Designing a minibinder against the Actinomycetes mini-circle protein

The starting design is a helical minibinder of 63 residues: SFEEDLRRILRDRGYTEEQVEQFLANMEDSMSKKLLKRMANDPEGSKRMLATIRYYIDKFGPR

Its target is the mini-circle protein from Actinomycetes, possibly just one domain of it: MTSTETVTGERADLLAMLAKHRFFLTFTTRGLTDDQARQRTTASELCLGGLIKHVTATERGWGDFIVEGASAMPNFEEMTEDDFKQRENEFKLLPDETLAGVIAEYEAVARRTDELVAAVDLNASRELPKAPWFTDKEWSNRRVLMHIIAETAQHAGHADIIRESLDGQKSMG

The binder's second helix rests on a target loop bearing Pro132 and Trp133. Its fourth helix runs from the target's Phe84, Arg87 and Glu88 toward His54, His147 and Glu151. All structures and binding effects here come from computation, with nothing measured. Every replacement is made in the binder, and each variant is built on and compared with the baseline, the best design so far.

How would asparagine in place of Asp29, serine in place of Thr52, leucine in place of Ile53 and alanine in place of Phe60 change engagement with the target?

Prediction: Engagement is about the same, so the baseline stays. Ala60 keeps the target's Trp133 and Phe134 but loses Trp62, Trp139 and His147, while Ser52 loses Arg87. New contacts, including a hydrogen bond from binder Tyr15 to the Trp133 backbone, may compensate.

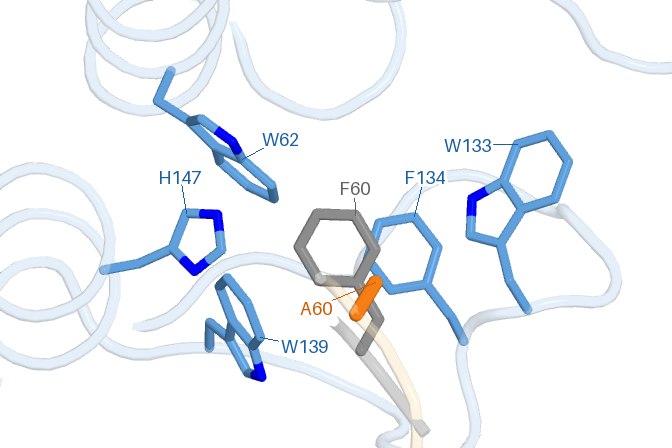
Alanine in place of Phe60 near target Trp62, Trp133 and Phe134, with the old side chain gray, the new orange and target residues blue. Dashes in these pictures mark polar contacts in a single prediction; the description keeps to bonds found in a majority of the models.

What consequence does phenylalanine in place of Ile53 have for binding?

Prediction: Binding becomes stronger, and this variant becomes the baseline. Both side chains touch the target's Trp133, but an aromatic ring plausibly fits the indole better. Binder Met39 also gains contact with target Phe84.

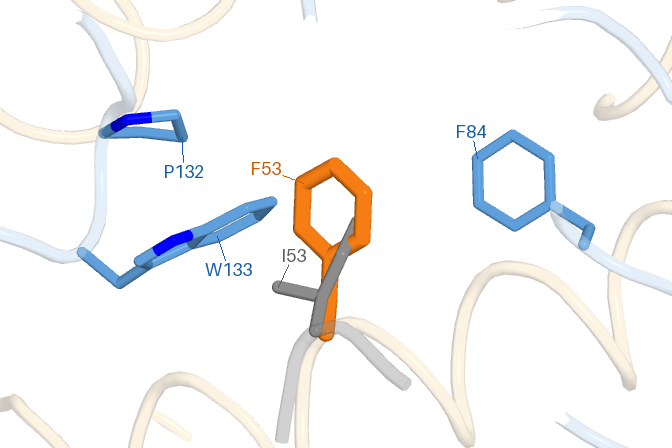
Phenylalanine in place of Ile53, with target Phe84, Pro132 and Trp133.

Would tryptophan in place of Ser30, with leucine in place of Ile57, be a step backward?

Prediction: Yes, binding worsens. Trp30 spreads across the target's Phe76, Met79 and Ala131 to Trp133, and Leu57 settles against Trp133. However, the binder shifts, and position 30 loses its backbone hydrogen bond to target Glu77. The added bulk may cost contacts elsewhere.

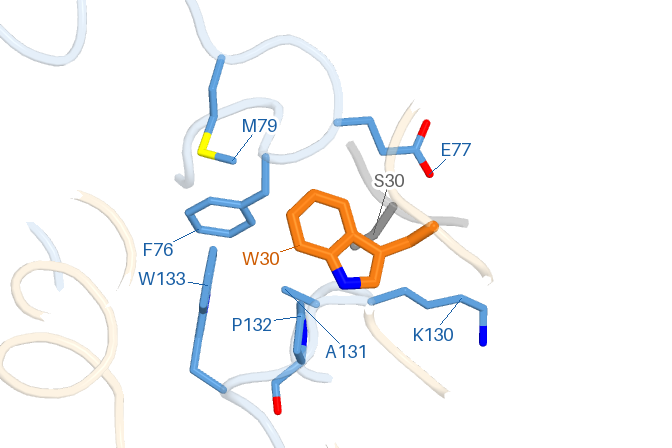
Tryptophan in place of Ser30, with target Phe76, Glu77, Met79 and Trp133.

Claim: glutamine in place of Met27, aspartate in place of Ser30, tryptophan in place of Tyr56 and glycine in place of Pro62 make a better binder. Agree or disagree?

Prediction: Disagree; it binds far worse, with no reliable placement on the target. The old residues met the target's Pro132, Glu77, Arg87 and Thr135, respectively. Aspartate near Glu77 could be repelled, but no single replacement can be blamed.

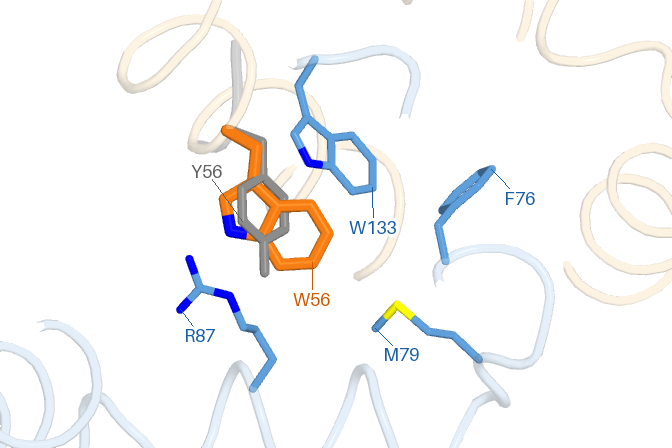
Tryptophan in place of Tyr56, with target Phe76, Met79, Arg87 and Trp133.

How would alanine in place of Ser30 and aspartate in place of Tyr55 change engagement?

Prediction: Engagement is roughly unchanged, and neither is kept. Tyrosine's hydrogen bonds to the target's His54 and Glu151 give way to a salt bridge with Arg87, perhaps a fair exchange. Ala30 trades the backbone bond with target Glu77 for contact with Phe76.

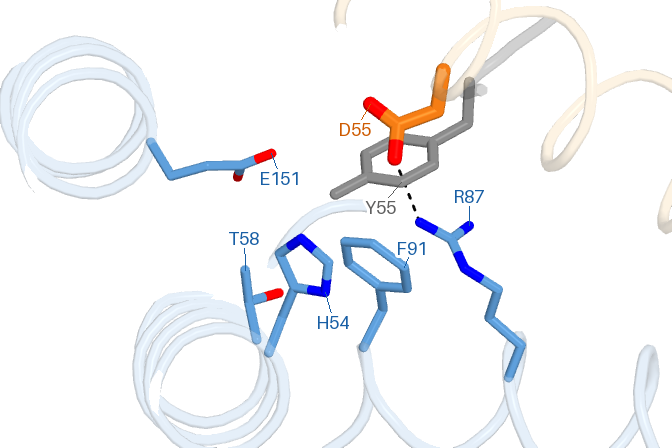
Aspartate in place of Tyr55, with target His54, Arg87 and Glu151.

What does histidine in place of Arg48 do to binding?

Prediction: Binding becomes weaker. Arginine lies along the target's Phe84 and Lys85 and forms a salt bridge with Glu88. Shorter and mostly uncharged, histidine loses Phe84 and offers Glu88 only a hydrogen bond, which probably explains the decline.

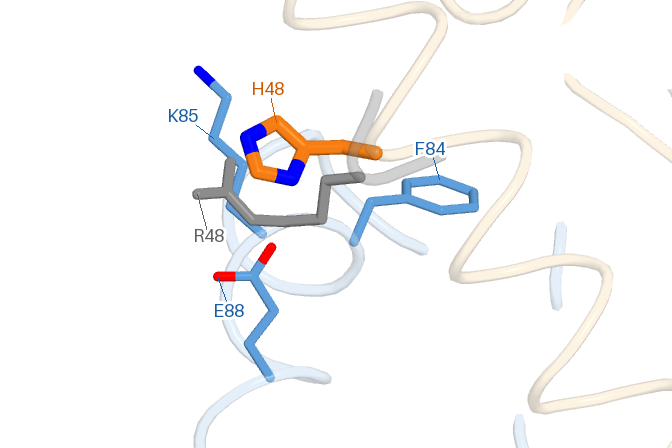
Histidine in place of Arg48, with target Phe84, Lys85 and Glu88.

Would valine in place of Met49, with tryptophan in place of Phe53, set the binder back?

Prediction: No, it is more like standing still, and the baseline holds. Val49 still touches the target's Phe84, and Trp53 adds Pro132 to its Trp133 contact. Binder Leu35, meanwhile, loses target Met79 and Thr80.

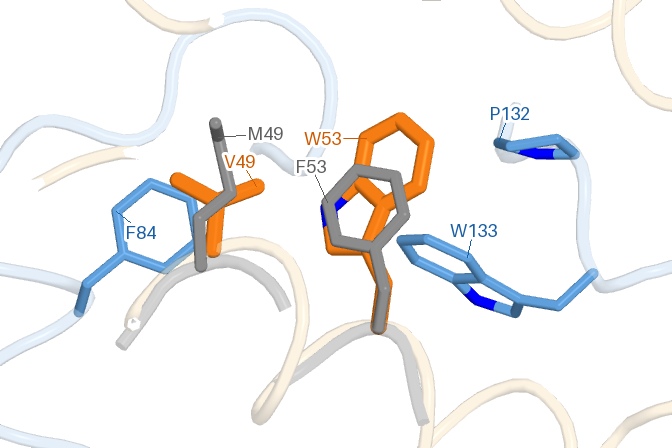
Valine in place of Met49 and tryptophan in place of Phe53, with target Phe84, Pro132 and Trp133.

Claim: threonine in place of Asn26, leucine in place of Met27, alanine in place of Arg38 and methionine in place of Lys59 improve on the baseline. Agree or disagree?

Prediction: Agree, it binds better, and all four carry forward. Thr26 adds the target's Ala131, Leu27 keeps Pro132, and Met59 lies against His147 and Glu151. Binder Tyr55 gains a hydrogen bond to target His155. Salt bridges to target Glu81 and Glu151 disappear, so closer packing may outweigh them, though the credit cannot be divided.

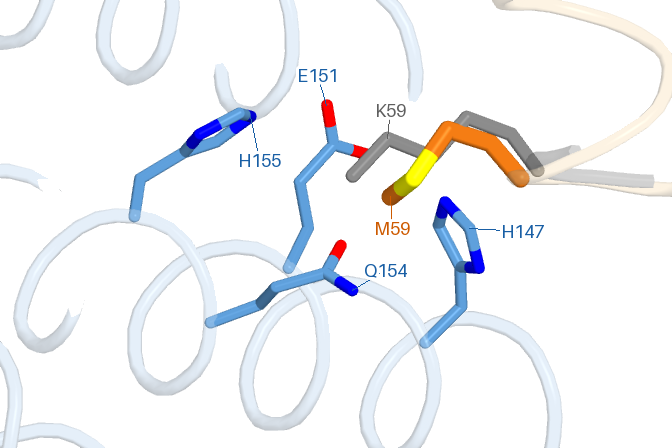
Methionine in place of Lys59, with target His147, Glu151 and Gln154.

How would leucine in place of Phe23, aspartate in place of Phe60, methionine in place of Gly61 and arginine in place of Pro62 affect engagement?

Prediction: Engagement weakens greatly, and no dependable binding position emerges. Both phenylalanines had touched the target's Trp133, with Phe60 also among Trp62, Phe134 and His147. A charge in that aromatic cluster is likely costly, but the other replacements may contribute.

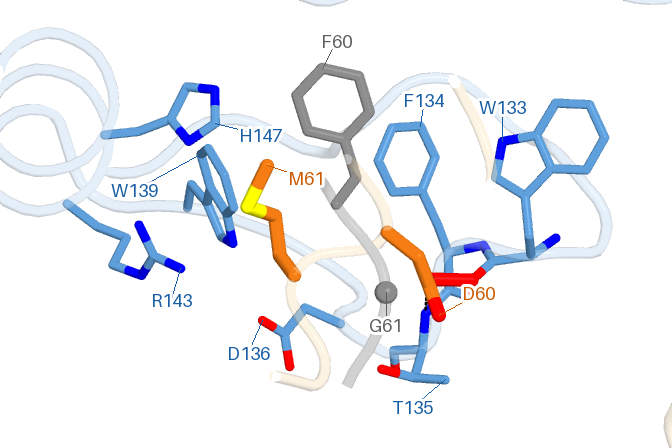
Aspartate in place of Phe60 and methionine in place of Gly61, with target Trp133, Phe134 and His147.

What follows from tyrosine in place of Phe23, isoleucine in place of Arg48, lysine in place of Tyr55 and serine in place of Ile57?

Prediction: Binding becomes weaker. Ile48 cannot keep the salt bridges to the target's Glu81 and Glu88. Lys55 pairs with Glu90 but gives up hydrogen bonds to His54, Glu151 and His155. Either loss could matter; contacts at positions 23 and 57 change little.

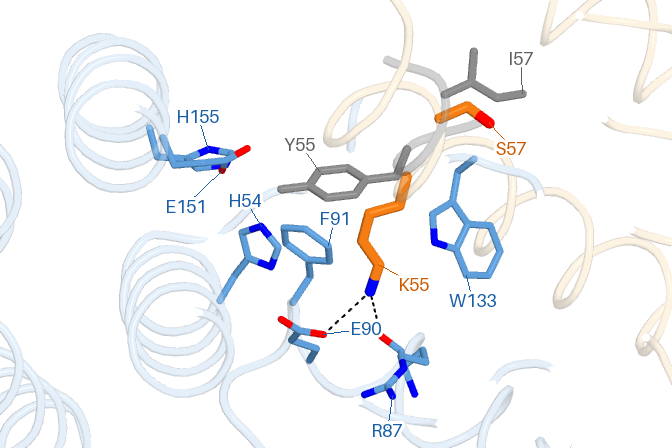
Lysine in place of Tyr55 and serine in place of Ile57, with target His54, Glu90, Trp133 and Glu151.

Would tryptophan in place of both Phe23 and Ser30 be a step backward?

Prediction: No, binding is about level, and the baseline stays. Trp23 keeps the target's Pro132 and Trp133 and hydrogen-bonds to the Pro132 backbone. Trp30 covers a broad patch and bonds to the backbone of target Phe76, yet the extra contact brings no clear gain.

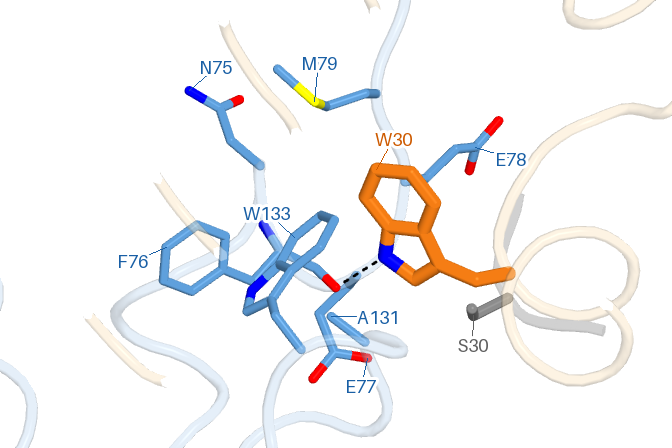
Tryptophan in place of Ser30, with target Phe76, Glu77, Met79 and Trp133.

Claim: leucine in place of Phe23, on its own, makes a better binder. Agree or disagree?

Prediction: Disagree; it binds worse. Leucine touches the target's Pro132 but no longer reaches Trp133, suggesting that this position needs a ring large enough to span both.

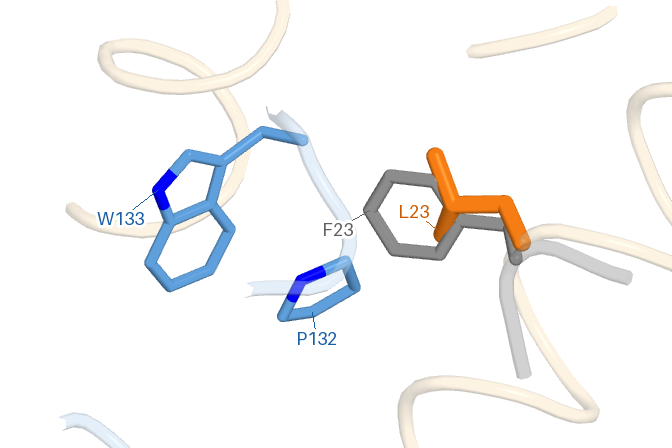
Leucine in place of Phe23, with target Pro132 and Trp133.

How would phenylalanine in place of Tyr55 change engagement?

Prediction: It weakens engagement. The ring still rests against the target's His54, Arg87 and Phe91, but removing the hydroxyl ends the hydrogen bonds to His54, Glu151 and His155. This site appears to need a polar partner as well as packing.

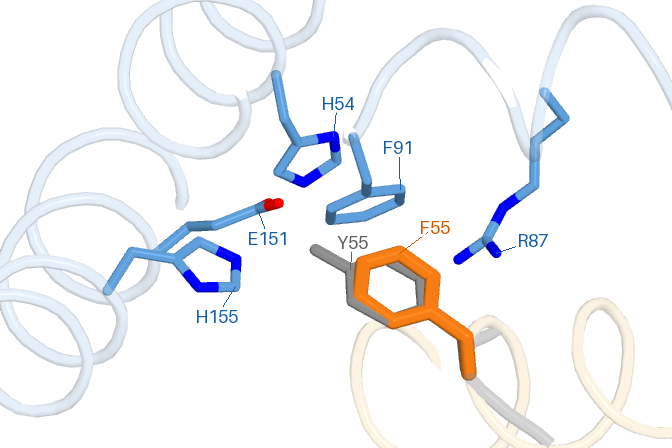
Phenylalanine in place of Tyr55, with target His54, Glu151 and His155.

What consequence do isoleucine in place of Leu35, arginine in place of Asp42, valine in place of Met49 and lysine in place of Tyr55 have?

Prediction: Binding becomes weaker. Ile35 only grazes the target's Met79 and Thr80, Val49 loses Phe84, and Lys55 keeps just Phe91. Arg42 removes a like-charge pairing with target Glu81 but finds no lasting partner, apparently too little to offset the losses.

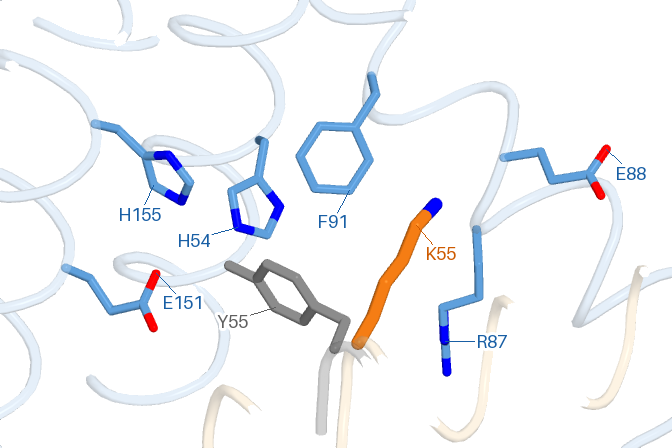
Lysine in place of Tyr55, with target His54, Phe91, Glu151 and His155.

Would isoleucine in place of Pro62 be a step backward?

Prediction: No, it is a step forward and becomes the baseline. Isoleucine has less contact with the target's Thr135 than proline had, so local contacts do not explain the gain. Farther away, binder Leu27, Ser30 and Phe53 all pick up target Phe76.

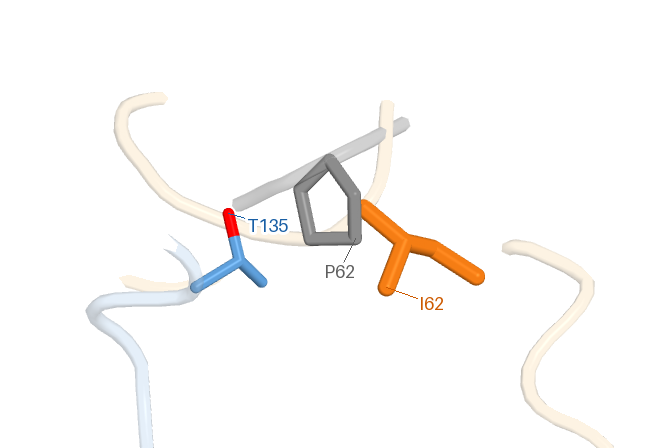
Isoleucine in place of Pro62, with target Thr135.

Claim: tyrosine in place of Phe23, on its own, beats the baseline. Agree or disagree?

Prediction: Disagree; it binds worse. Tyrosine touches the target's Pro132 and Trp133 just as phenylalanine does, so the contacts leave the cause unclear. Its hydroxyl finds no hydrogen-bond partner on the target, which may carry a cost.

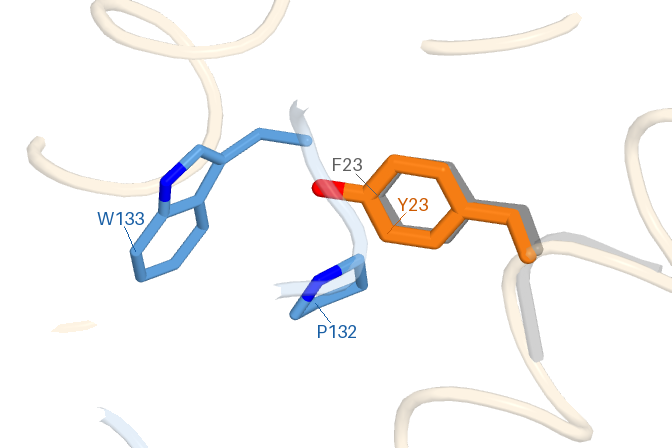
Tyrosine in place of Phe23, with target Pro132 and Trp133.

How would valine in place of Ser30 and arginine in place of Lys47 change engagement?

Prediction: Engagement strengthens, and both enter the baseline. Val30 leaves the target's Phe76, restores the backbone hydrogen bond to Glu77 and touches Lys130. Arg47 forms a salt bridge with target Glu88, where lysine had no lasting contact. Either or both could be responsible.

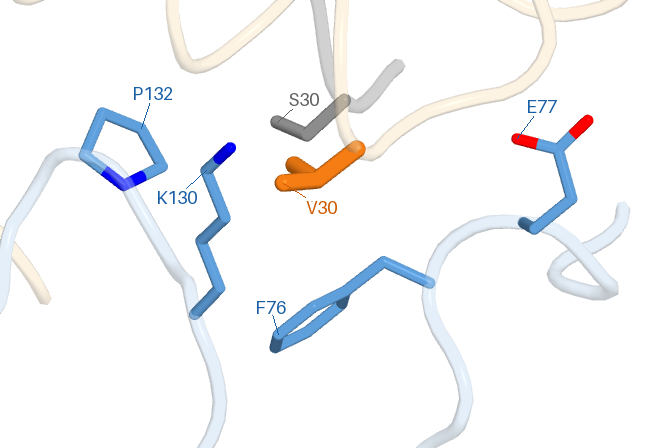
Valine in place of Ser30, with target Phe76, Glu77 and Lys130.

What does lysine in place of Ser32 mean for binding?

Prediction: Binding becomes much weaker. Serine only brushes the target's Phe76 and Glu77, and lysine forms no salt bridge there. Binder Val30 loses its backbone bond to Glu77 and Leu35 loses target Met79, so serine may help shape this binder loop.

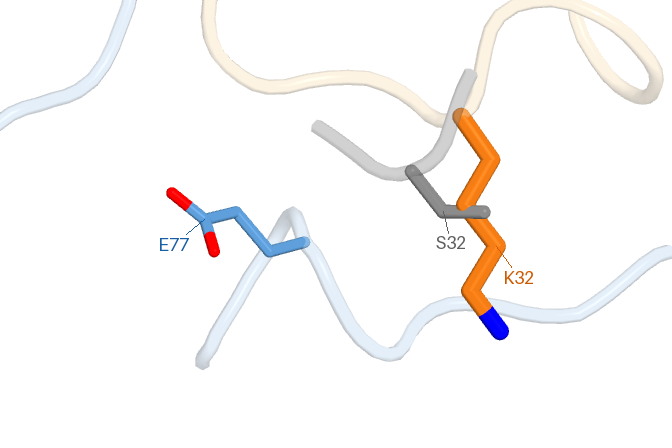
Lysine in place of Ser32, with target Glu77.

Would lysine in place of Asp42, tyrosine in place of Thr52, methionine in place of Phe53 and asparagine in place of Tyr55 be a step backward?

Prediction: Yes, binding worsens sharply. Lys42 gains a salt bridge with the target's Glu81, and Tyr52 reaches Phe76, Met79 and Trp133. But Met53 loses Phe84, and Asn55 loses the hydrogen bonds to His54, Glu151 and His155. These losses, or crowding by Tyr52, may outweigh the gains.

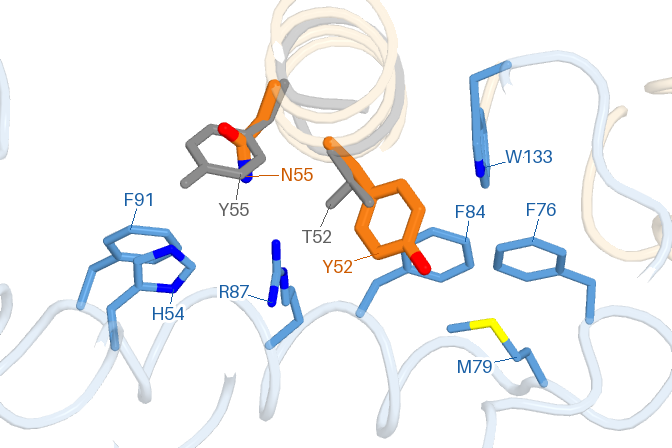
Tyrosine in place of Thr52 and asparagine in place of Tyr55, with target His54, Phe84, Arg87 and Trp133.

Which design is best overall? It is the baseline carrying Thr26, Leu27, Val30, Ala38, Arg47, Phe53, Met59 and Ile62, predicted to bind far better than the start, with a confidently modelled interface: SFEEDLRRILRDRGYTEEQVEQFLATLEDVMSKKLLKAMANDPEGSRRMLATFRYYIDMFGIR

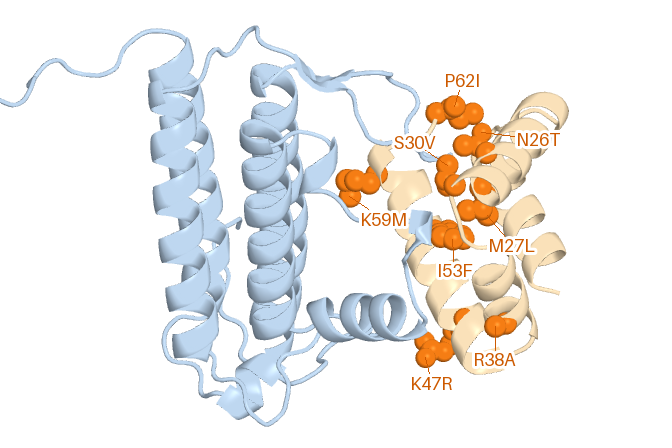
The final complex, with the target pale blue, the binder pale orange and side chains that differ from the start as orange spheres.

What does this target want from a binder? The predictions favor aromatic rings around its Trp133: phenylalanine at binder positions 23 and 53, with Phe60 filling the neighboring cluster, although a variant containing Ala60 holds level. At 55 they favor tyrosine, whose hydroxyl reaches the target's His54, Glu151 and His155; only a variant with aspartate, paired with target Arg87, keeps pace. Arginine at 48 suits target Glu88.

Threonine at 26, leucine at 27, valine at 30, arginine at 47 and methionine at 59 are favored as parts of combinations, and isoleucine at 62 on its own. The predictions argue against leucine or tyrosine at 23, lysine at 32, histidine at 48 and phenylalanine at 55, and more tentatively against a charge at 60. Bulk at 30 or 52 adds contacts without improving predicted binding in the variants that carry it.